# Sequential mutation of a helical minibinder against a LuxR family regulator

Arg95 was the most distinctive residue of the target site: a positive charge on a strand, beside a surface built largely from leucines. The target was a LuxR family transcriptional regulator from *Salmonella enterica*, possibly represented here by a single domain. Its site also included the helical residues Leu42, Leu43, Leu48, Lys66 and Thr78 to Leu83, together with Gln18 and Leu21 on a neighbouring strand.

Target sequence: MTDLPQTNQTSRSREIRQGSLIVTVRDTDMLTPLELEMVCYLLQGFSLSQIACLRHRSIKTVSIQKQQACRKLGCASTATLLLALLDNGIVTLRRAGDGNRA

The binder was a minibinder of 77 residues. In the starting design, its Asp26 and Glu29 both formed salt bridges with target Arg95, its Glu47 paired with target Lys66, and its second helix supplied most of the remaining contacts.

Starting design: MSEEFKNIIKEELKKLKKVMKEGGLDKEEKKSLFRIFMRQMKIAAEELGVSPEEAKEFKKETKKEMIMLMKEEAKNQ

Structure prediction before any mutation:
Amino acid sequence: MTDLPQTNQTSRSREIRQGSLIVTVRDTDMLTPLELEMVCYLLQGFSLSQIACLRHRSIKTVSIQKQQACRKLGCASTATLLLALLDNGIVTLRRAGDGNRA
Amino acid sequence: MSEEFKNIIKEELKKLKKVMKEGGLDKEEKKSLFRIFMRQMKIAAEELGVSPEEAKEFKKETKKEMIMLMKEEAKNQ
């Protein structure tokens, strides 16, 4: 089983493709654009250290940003992030080819 | 710490199972969603300082439950 999702689409961080599943992250008033970007990285499976490298920030700064996003979403940790996003309607799921394709 | 992590995982897995049952997802989509879930758990384990052995154990248990869920849905109706 391949562990390599379609993560090279950083320019389209609002859609995450995993096999035939498209995870769409919508704009929302709950999160700032930077917080949404953080969420997209985390859903793609990037660690906090990887995100810090990508954003040219310290790990502490990125960790604070993640905590801020999680607090607004009502999630206690990254472990609860995906389901909180689905519950809030910020994330939706669709099949590749079920309307708009990447 | 490890008890906190396990409890979080169990609660989130219950929610994930519900989404998979009610969401109209096919088998491949469920696998993909589960894979994303497991990546979130790995990141959370690192944040909480969970040992590699504890993380491996939760992974094994979580995969076992997911496999059983997919088998039940495959033969259900």

Every structure and every effect described below was computed, not measured by experiment. Each variant was compared with the reference, meaning the best design up to that point.

## 1. Ile36 to Val

Following the mutation of Ile36 to Val, the binder was predicted to bind the target more weakly, and the reference was kept. Ile36, on the second helix, had packed against target Leu82. No reliable arrangement was predicted for Val36. Valine is the smaller side chain, so it may have filled this greasy contact less well.

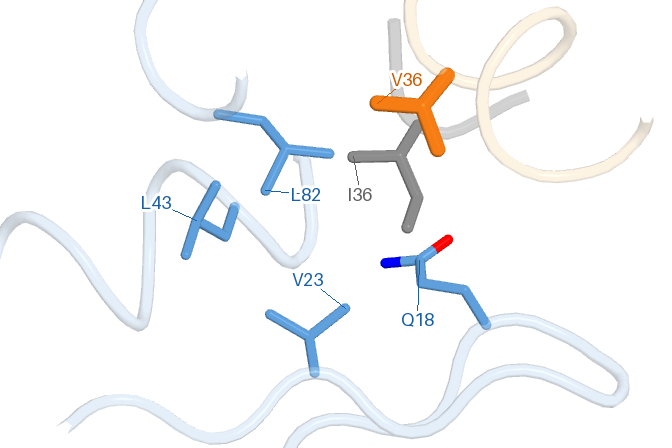
Close-up of Ile36 to Val in the binder, with the old side chain in gray, the new one in orange and target residues Gln18, Val23, Leu43 and Leu82 in blue. The close-ups each come from a single predicted structure, whose polar contacts are dashed; some don't hold up in repeat predictions, and the text doesn't count them.

## 2. Glu47 to Asp

According to the prediction, Glu47 to Asp made the binder worse at holding the target, so the reference stood. Glu47, late in the second helix, had formed a salt bridge with target Lys66, hydrogen-bonded to Thr78 and packed on Leu48. Aspartate keeps the charge on a shorter side chain, which possibly could not serve all three partners. Its own contacts were not resolved.

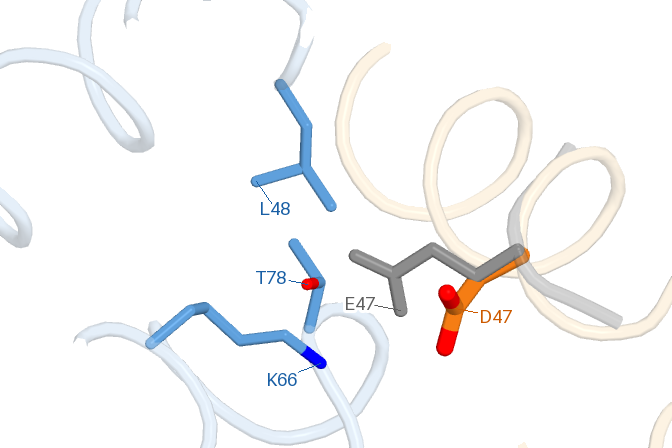
Close-up of Glu47 to Asp, the variant laid onto the earlier design's pose, with target residues Leu48, Lys66 and Thr78.

## 3. Glu12 to Lys

Glu12 to Lys, applied to this binder, was predicted to yield a looser binder of the target and was not carried forward. Glu12, on the first helix, had rested against target Thr80. The mutation reversed its charge, and the position of the lysine remained uncertain. This variant alone could not show whether losing the negative charge or gaining a positive one mattered.

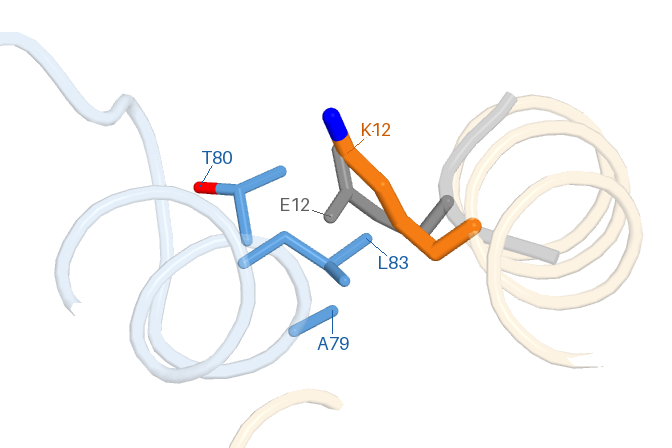
Close-up of Glu12 to Lys, with target residues Ala79, Thr80 and Leu83.

## 4. Ala44 to Trp

For the Ala44 to Trp variant, the predicted strength of binding shrank, and the reference was unchanged. Ala44 had sat on the second helix against target Thr78 and Ala79, a contact between small side chains. Tryptophan is far larger, and probably did not fit the space that alanine had occupied. The prediction gave no dependable placement for it.

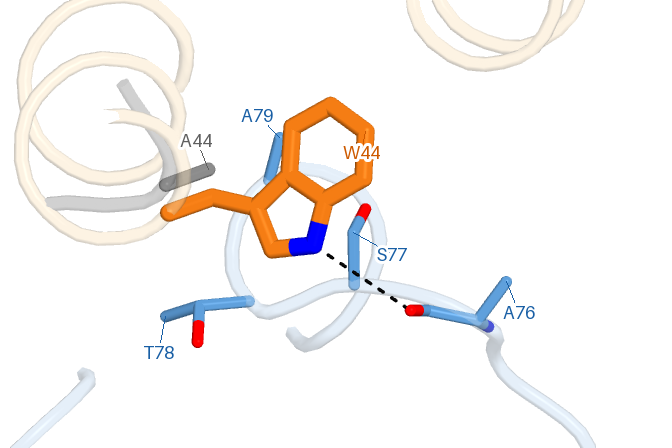
Close-up of Ala44 to Trp, with target residues Ala76, Ser77, Thr78 and Ala79.

## 5. Ala44 to Met

Scoring of Ala44 to Met suggested poorer predicted binding to the target, and the mutation was dropped. The same contact with target Thr78 and Ala79 was at stake. Methionine is slimmer and more flexible than tryptophan but still much bulkier than alanine, so excess size again offers a plausible reason. Where the methionine settled was unclear.

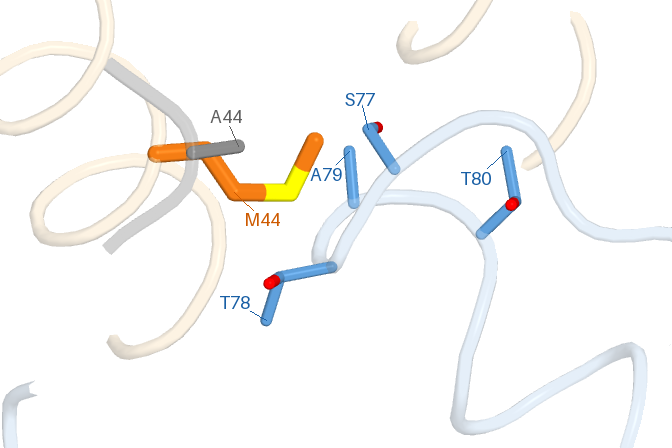
Close-up of Ala44 to Met, the variant laid onto the earlier design's pose, with target residues Ser77, Thr78, Ala79 and Thr80.

## 6. Gln40 to Ser

The predicted change in binding for Gln40 to Ser was a decrease, and the reference was retained. Gln40, on the second helix, had hydrogen-bonded through its side chain to the backbone of target Leu42 while packing on Leu43 and Thr78. Serine is also polar but much shorter, and so may have been unable to maintain both roles. Its actual contacts could not be assigned.

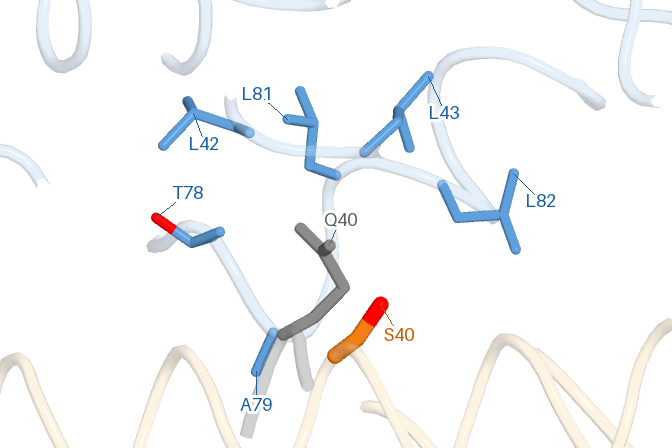
Close-up of Gln40 to Ser, with target residues Leu42, Leu43, Thr78, Ala79, Leu81 and Leu82.

## 7. Val19 to Leu

Following the mutation of Val19 to Leu, the binder was predicted to bind the target more weakly; the reference remained in place. Val19, near the end of the first helix, had made only marginal contact with target Leu83 and Leu86. A larger greasy side chain might have been expected to suit these leucines. The added bulk may instead have been hard to accommodate, though no trustworthy pose showed how.

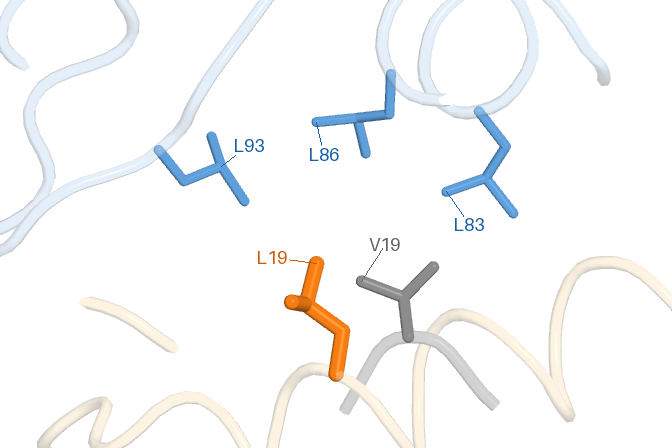
Close-up of Val19 to Leu, with target residues Leu83, Leu86 and Leu93.

## 8. Val19 to Ile

According to the prediction, Val19 to Ile made the binder worse at holding the target, and it was not adopted. Isoleucine, like valine, is branched next to the backbone, but it is one carbon larger. The slight original contact with target Leu83 and Leu86 does not explain the loss, and the new side chain was not confidently placed. Limited room remains a tentative reading.

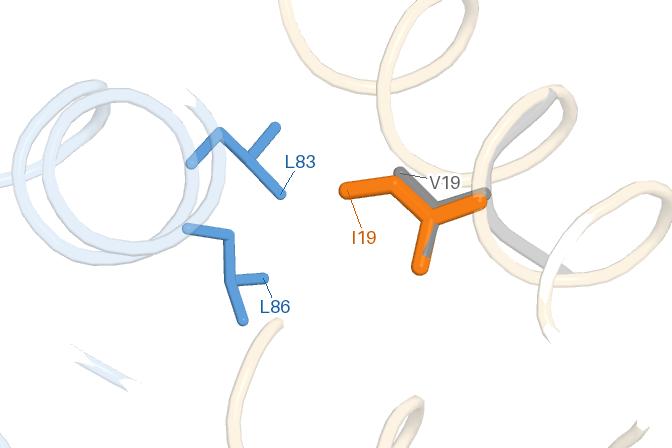
Close-up of Val19 to Ile, with target residues Leu83 and Leu86.

## 9. Glu29 to Phe

Glu29 to Phe, applied to this binder, was predicted to yield a looser binder of the target, leaving the reference as it was. Glu29, at the start of the second helix, had packed on target Leu21 and Arg95 and formed a salt bridge with Arg95. Phenylalanine could suit the leucine but carries no charge to pair with the arginine, which probably outweighed any greasy gain. Its pose was unsettled.

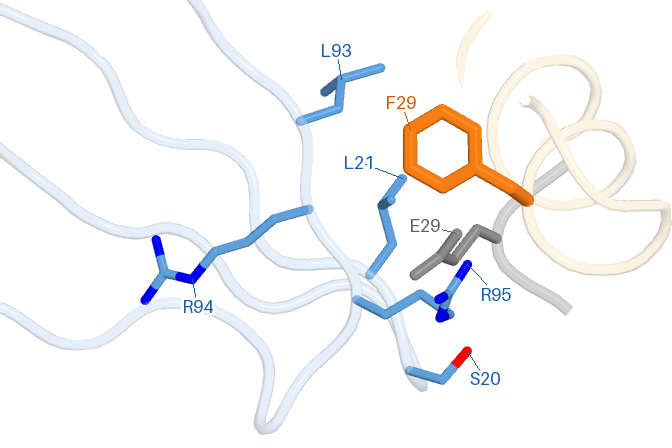
Close-up of Glu29 to Phe, with target residues Ser20, Leu21, Leu93, Arg94 and Arg95.

## 10. Arg39 to Lys

For the Arg39 to Lys variant, the predicted strength of binding grew by a large margin, and Lys39 entered the reference. Arg39, on the second helix, had packed on target Gly45 and hydrogen-bonded to its backbone. Lys39 kept the packing but hydrogen-bonded to target Gln18 instead. The positive charge was preserved, and one hydrogen bond replaced another, so the listed contacts do not account for so large a gain.

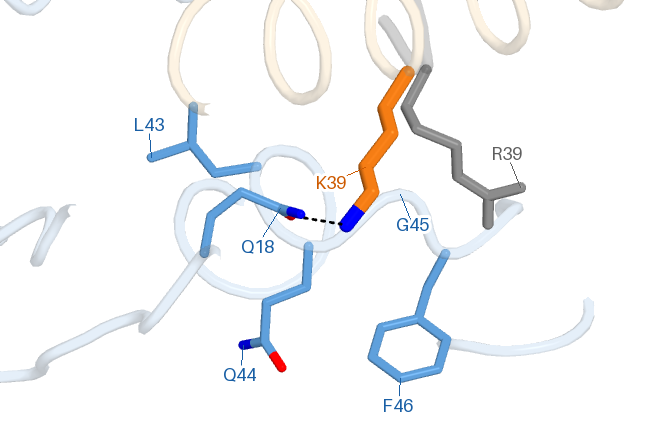
Close-up of Arg39 to Lys, with target residues Gln18, Leu43, Gln44, Gly45 and Phe46.

## 11. Glu29 to Lys

Scoring of Glu29 to Lys suggested much poorer predicted binding to the target, and the reference kept its glutamate. The mutation replaced the negative partner of target Arg95 with a positive side chain. Like charges repel, which likely explains the large loss, although the lysine had no well-defined position.

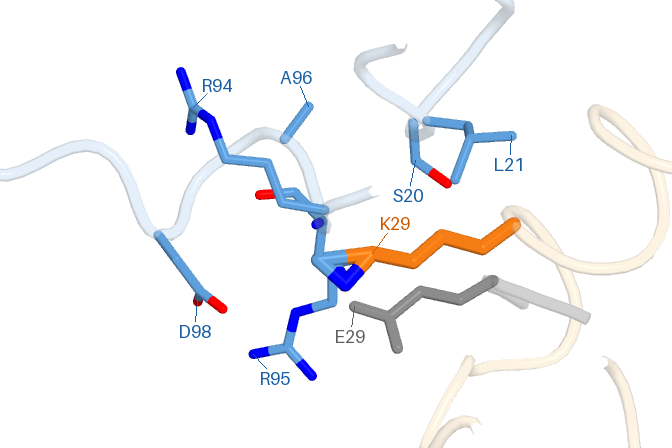
Close-up of Glu29 to Lys, with target residues Ser20, Leu21, Arg94, Arg95, Ala96 and Asp98.

## 12. Ile9 to Val

The predicted change in binding for Ile9 to Val was an increase, and Val9 joined Lys39 in the reference. Ile9, on the first helix, had only grazed target Ala79, and Val9 made no lasting contact with the target at all. The interface contacts therefore do not explain the improvement.

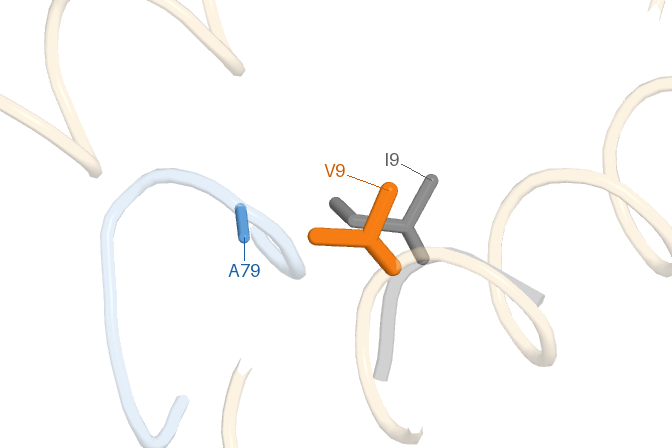
Close-up of Ile9 to Val, with target residue Ala79.

## 13. Ile36 to Val in the updated reference

Following the mutation of Ile36 to Val, now alongside Lys39 and Val9, the binder was predicted to bind the target more weakly, and isoleucine was kept. In this reference Ile36 packed on target Gln18 and Leu82, and Val36 touched the same two residues. With the partners unchanged, the smaller size of valine is the likeliest cause.

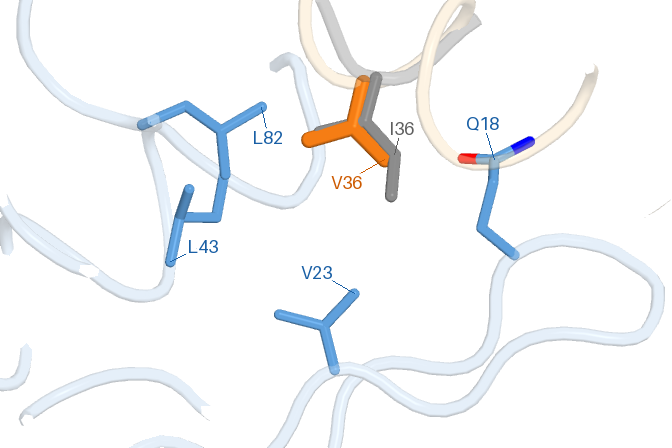
Close-up of Ile36 to Val in the updated reference, with target residues Gln18, Val23, Leu43 and Leu82.

## 14. Ile43 to Lys

According to the prediction, Ile43 to Lys made the binder far worse at holding the target, and the reference was retained. Ile43, on the second helix, had packed on target Leu42, Gly45, Phe46 and Thr78. Lys43 merely brushed Ala79, and the whole binder shifted. Binder Lys18 gained a salt bridge with target Asp87, but Glu29 lost its own with Arg95. A charged side chain was probably a poor replacement in this largely greasy pocket.

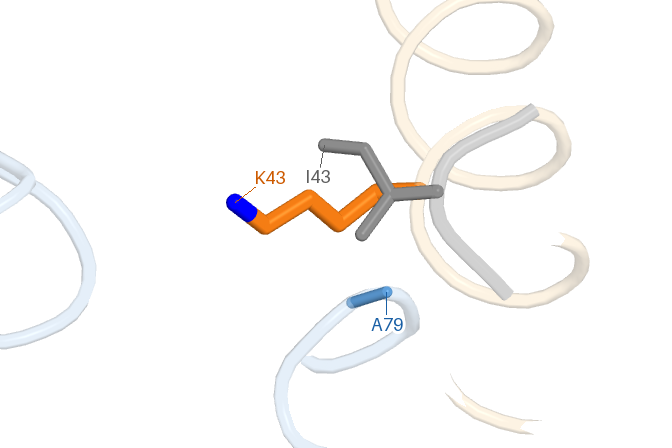
Close-up of Ile43 to Lys, the old binder laid onto the new pose, with target residue Ala79.

## 15. Glu47 to Asp in the updated reference

Glu47 to Asp, applied to this binder, was predicted to yield a much looser binder of the target, so Glu47 stayed. Here the glutamate paired with target Lys66 and hydrogen-bonded to both the side chain and the backbone of Thr78. The shorter aspartate again had no clear pose, and insufficient reach again seems a reasonable inference.

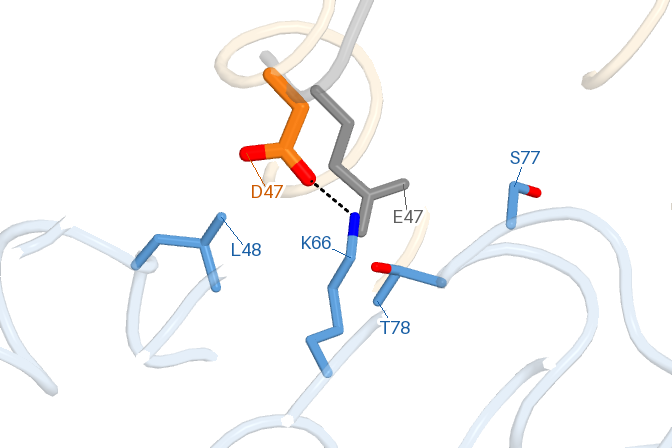
Close-up of Glu47 to Asp in the updated reference, with target residues Leu48, Lys66, Ser77 and Thr78.

## 16. Met41 to Val

For the Met41 to Val variant, the predicted strength of binding grew by a large margin, and Val41 was added to the reference. Met41, on the second helix, had packed on target Ala79, which Val41 only skimmed. Elsewhere, binder Gln40 now packed on target Leu81 and Glu47 on Leu48. The smaller side chain may have allowed these neighbours to settle closer.

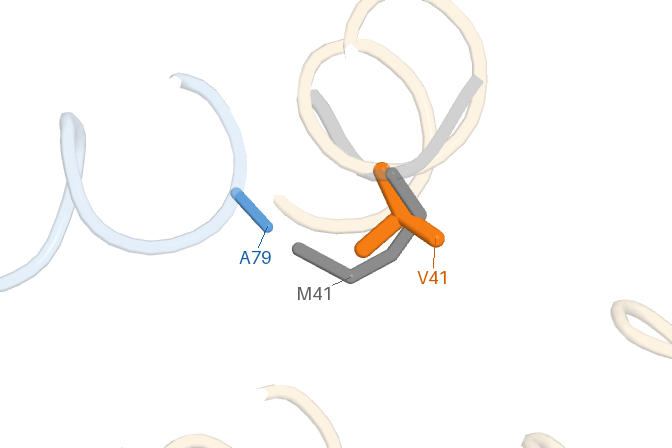
Close-up of Met41 to Val, with target residue Ala79.

## 17. Lys42 to Arg

Scoring of Lys42 to Arg suggested essentially unchanged predicted binding to the target, and the reference kept Lys42. This lysine, on the second helix, had no stable target contact. Arg42 hydrogen-bonded to the backbone of target Gly45, while binder Gln40 lost its packing on Leu81. The gain and the loss may have cancelled out.

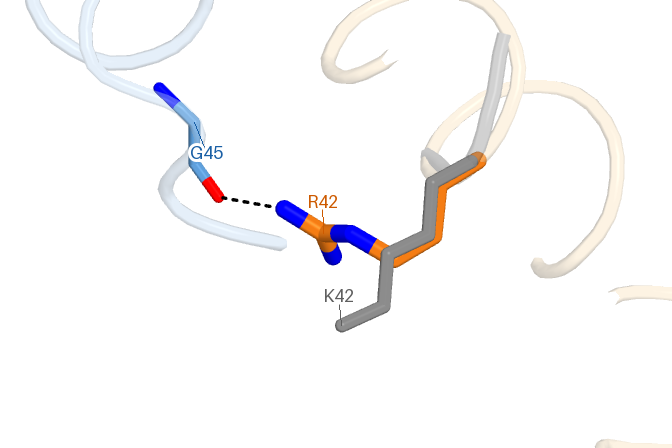
Close-up of Lys42 to Arg, with target residue Gly45.

## 18. Glu12 to Gln

The predicted change in binding for Glu12 to Gln was negligible, and the mutation was not carried forward. Glutamine is close to glutamate in size but uncharged, and it packed on target Thr80 just as Glu12 had. The negative charge thus appeared dispensable here, which suggests that the earlier lysine suffered more from its positive charge than from the loss of a negative one.

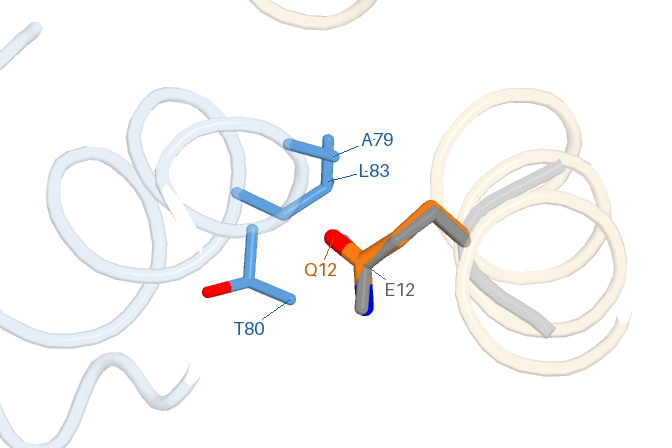
Close-up of Glu12 to Gln, with target residues Ala79, Thr80 and Leu83.

## The final design and what the target favors

The best design was the reference established by Met41 to Val. It carried Val9, Lys39 and Val41, and was predicted to bind far more strongly than the starting design.

Final design: MSEEFKNIVKEELKKLKKVMKEGGLDKEEKKSLFRIFMKQVKIAAEELGVSPEEAKEFKKETKKEMIMLMKEEAKNQ

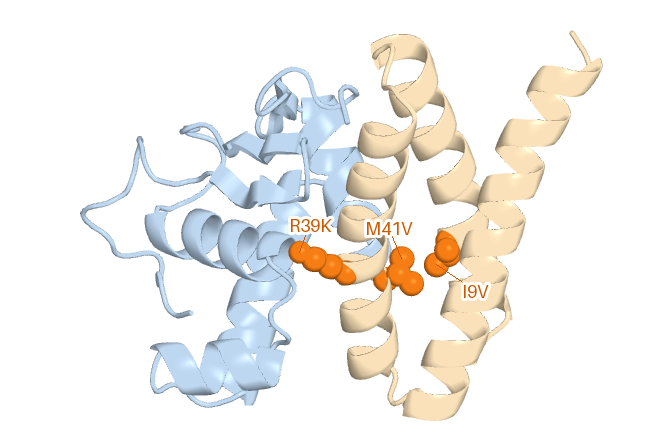
The whole final complex, with the target in pale blue, the binder in pale orange and the side chains that differ from the start as orange spheres.

The predictions favor a binder whose second helix carries most of the interface. Facing target Arg95, position 29 should be negative: a neutral aromatic was worse, and a positive charge much worse. Near Lys66 and Thr78, position 47 wants a negative side chain with the length of glutamate, since aspartate failed to match it in both references. Position 40 appears to need a polar side chain longer than serine to reach the backbone of Leu42.

The greasy parts of the site ask for closely judged size. Isoleucine was preferred to valine at position 36, against Leu82, and to lysine at position 43, beside Leu42 and Phe46. Position 44 favors a small residue against Thr78 and Ala79, and valine at position 19 was better than either larger alternative. Position 12, by Thr80, tolerated glutamate or glutamine but not lysine.

Three lessons are less certain. Lysine at position 39, valine at 41 and valine at 9 each improved the prediction when introduced singly, yet their direct contacts explain little of the benefit. What the predictions advise against is clearer: positive charge facing Arg95, charge buried among the leucines, shortened polar side chains, and bulk where the helices meet closely.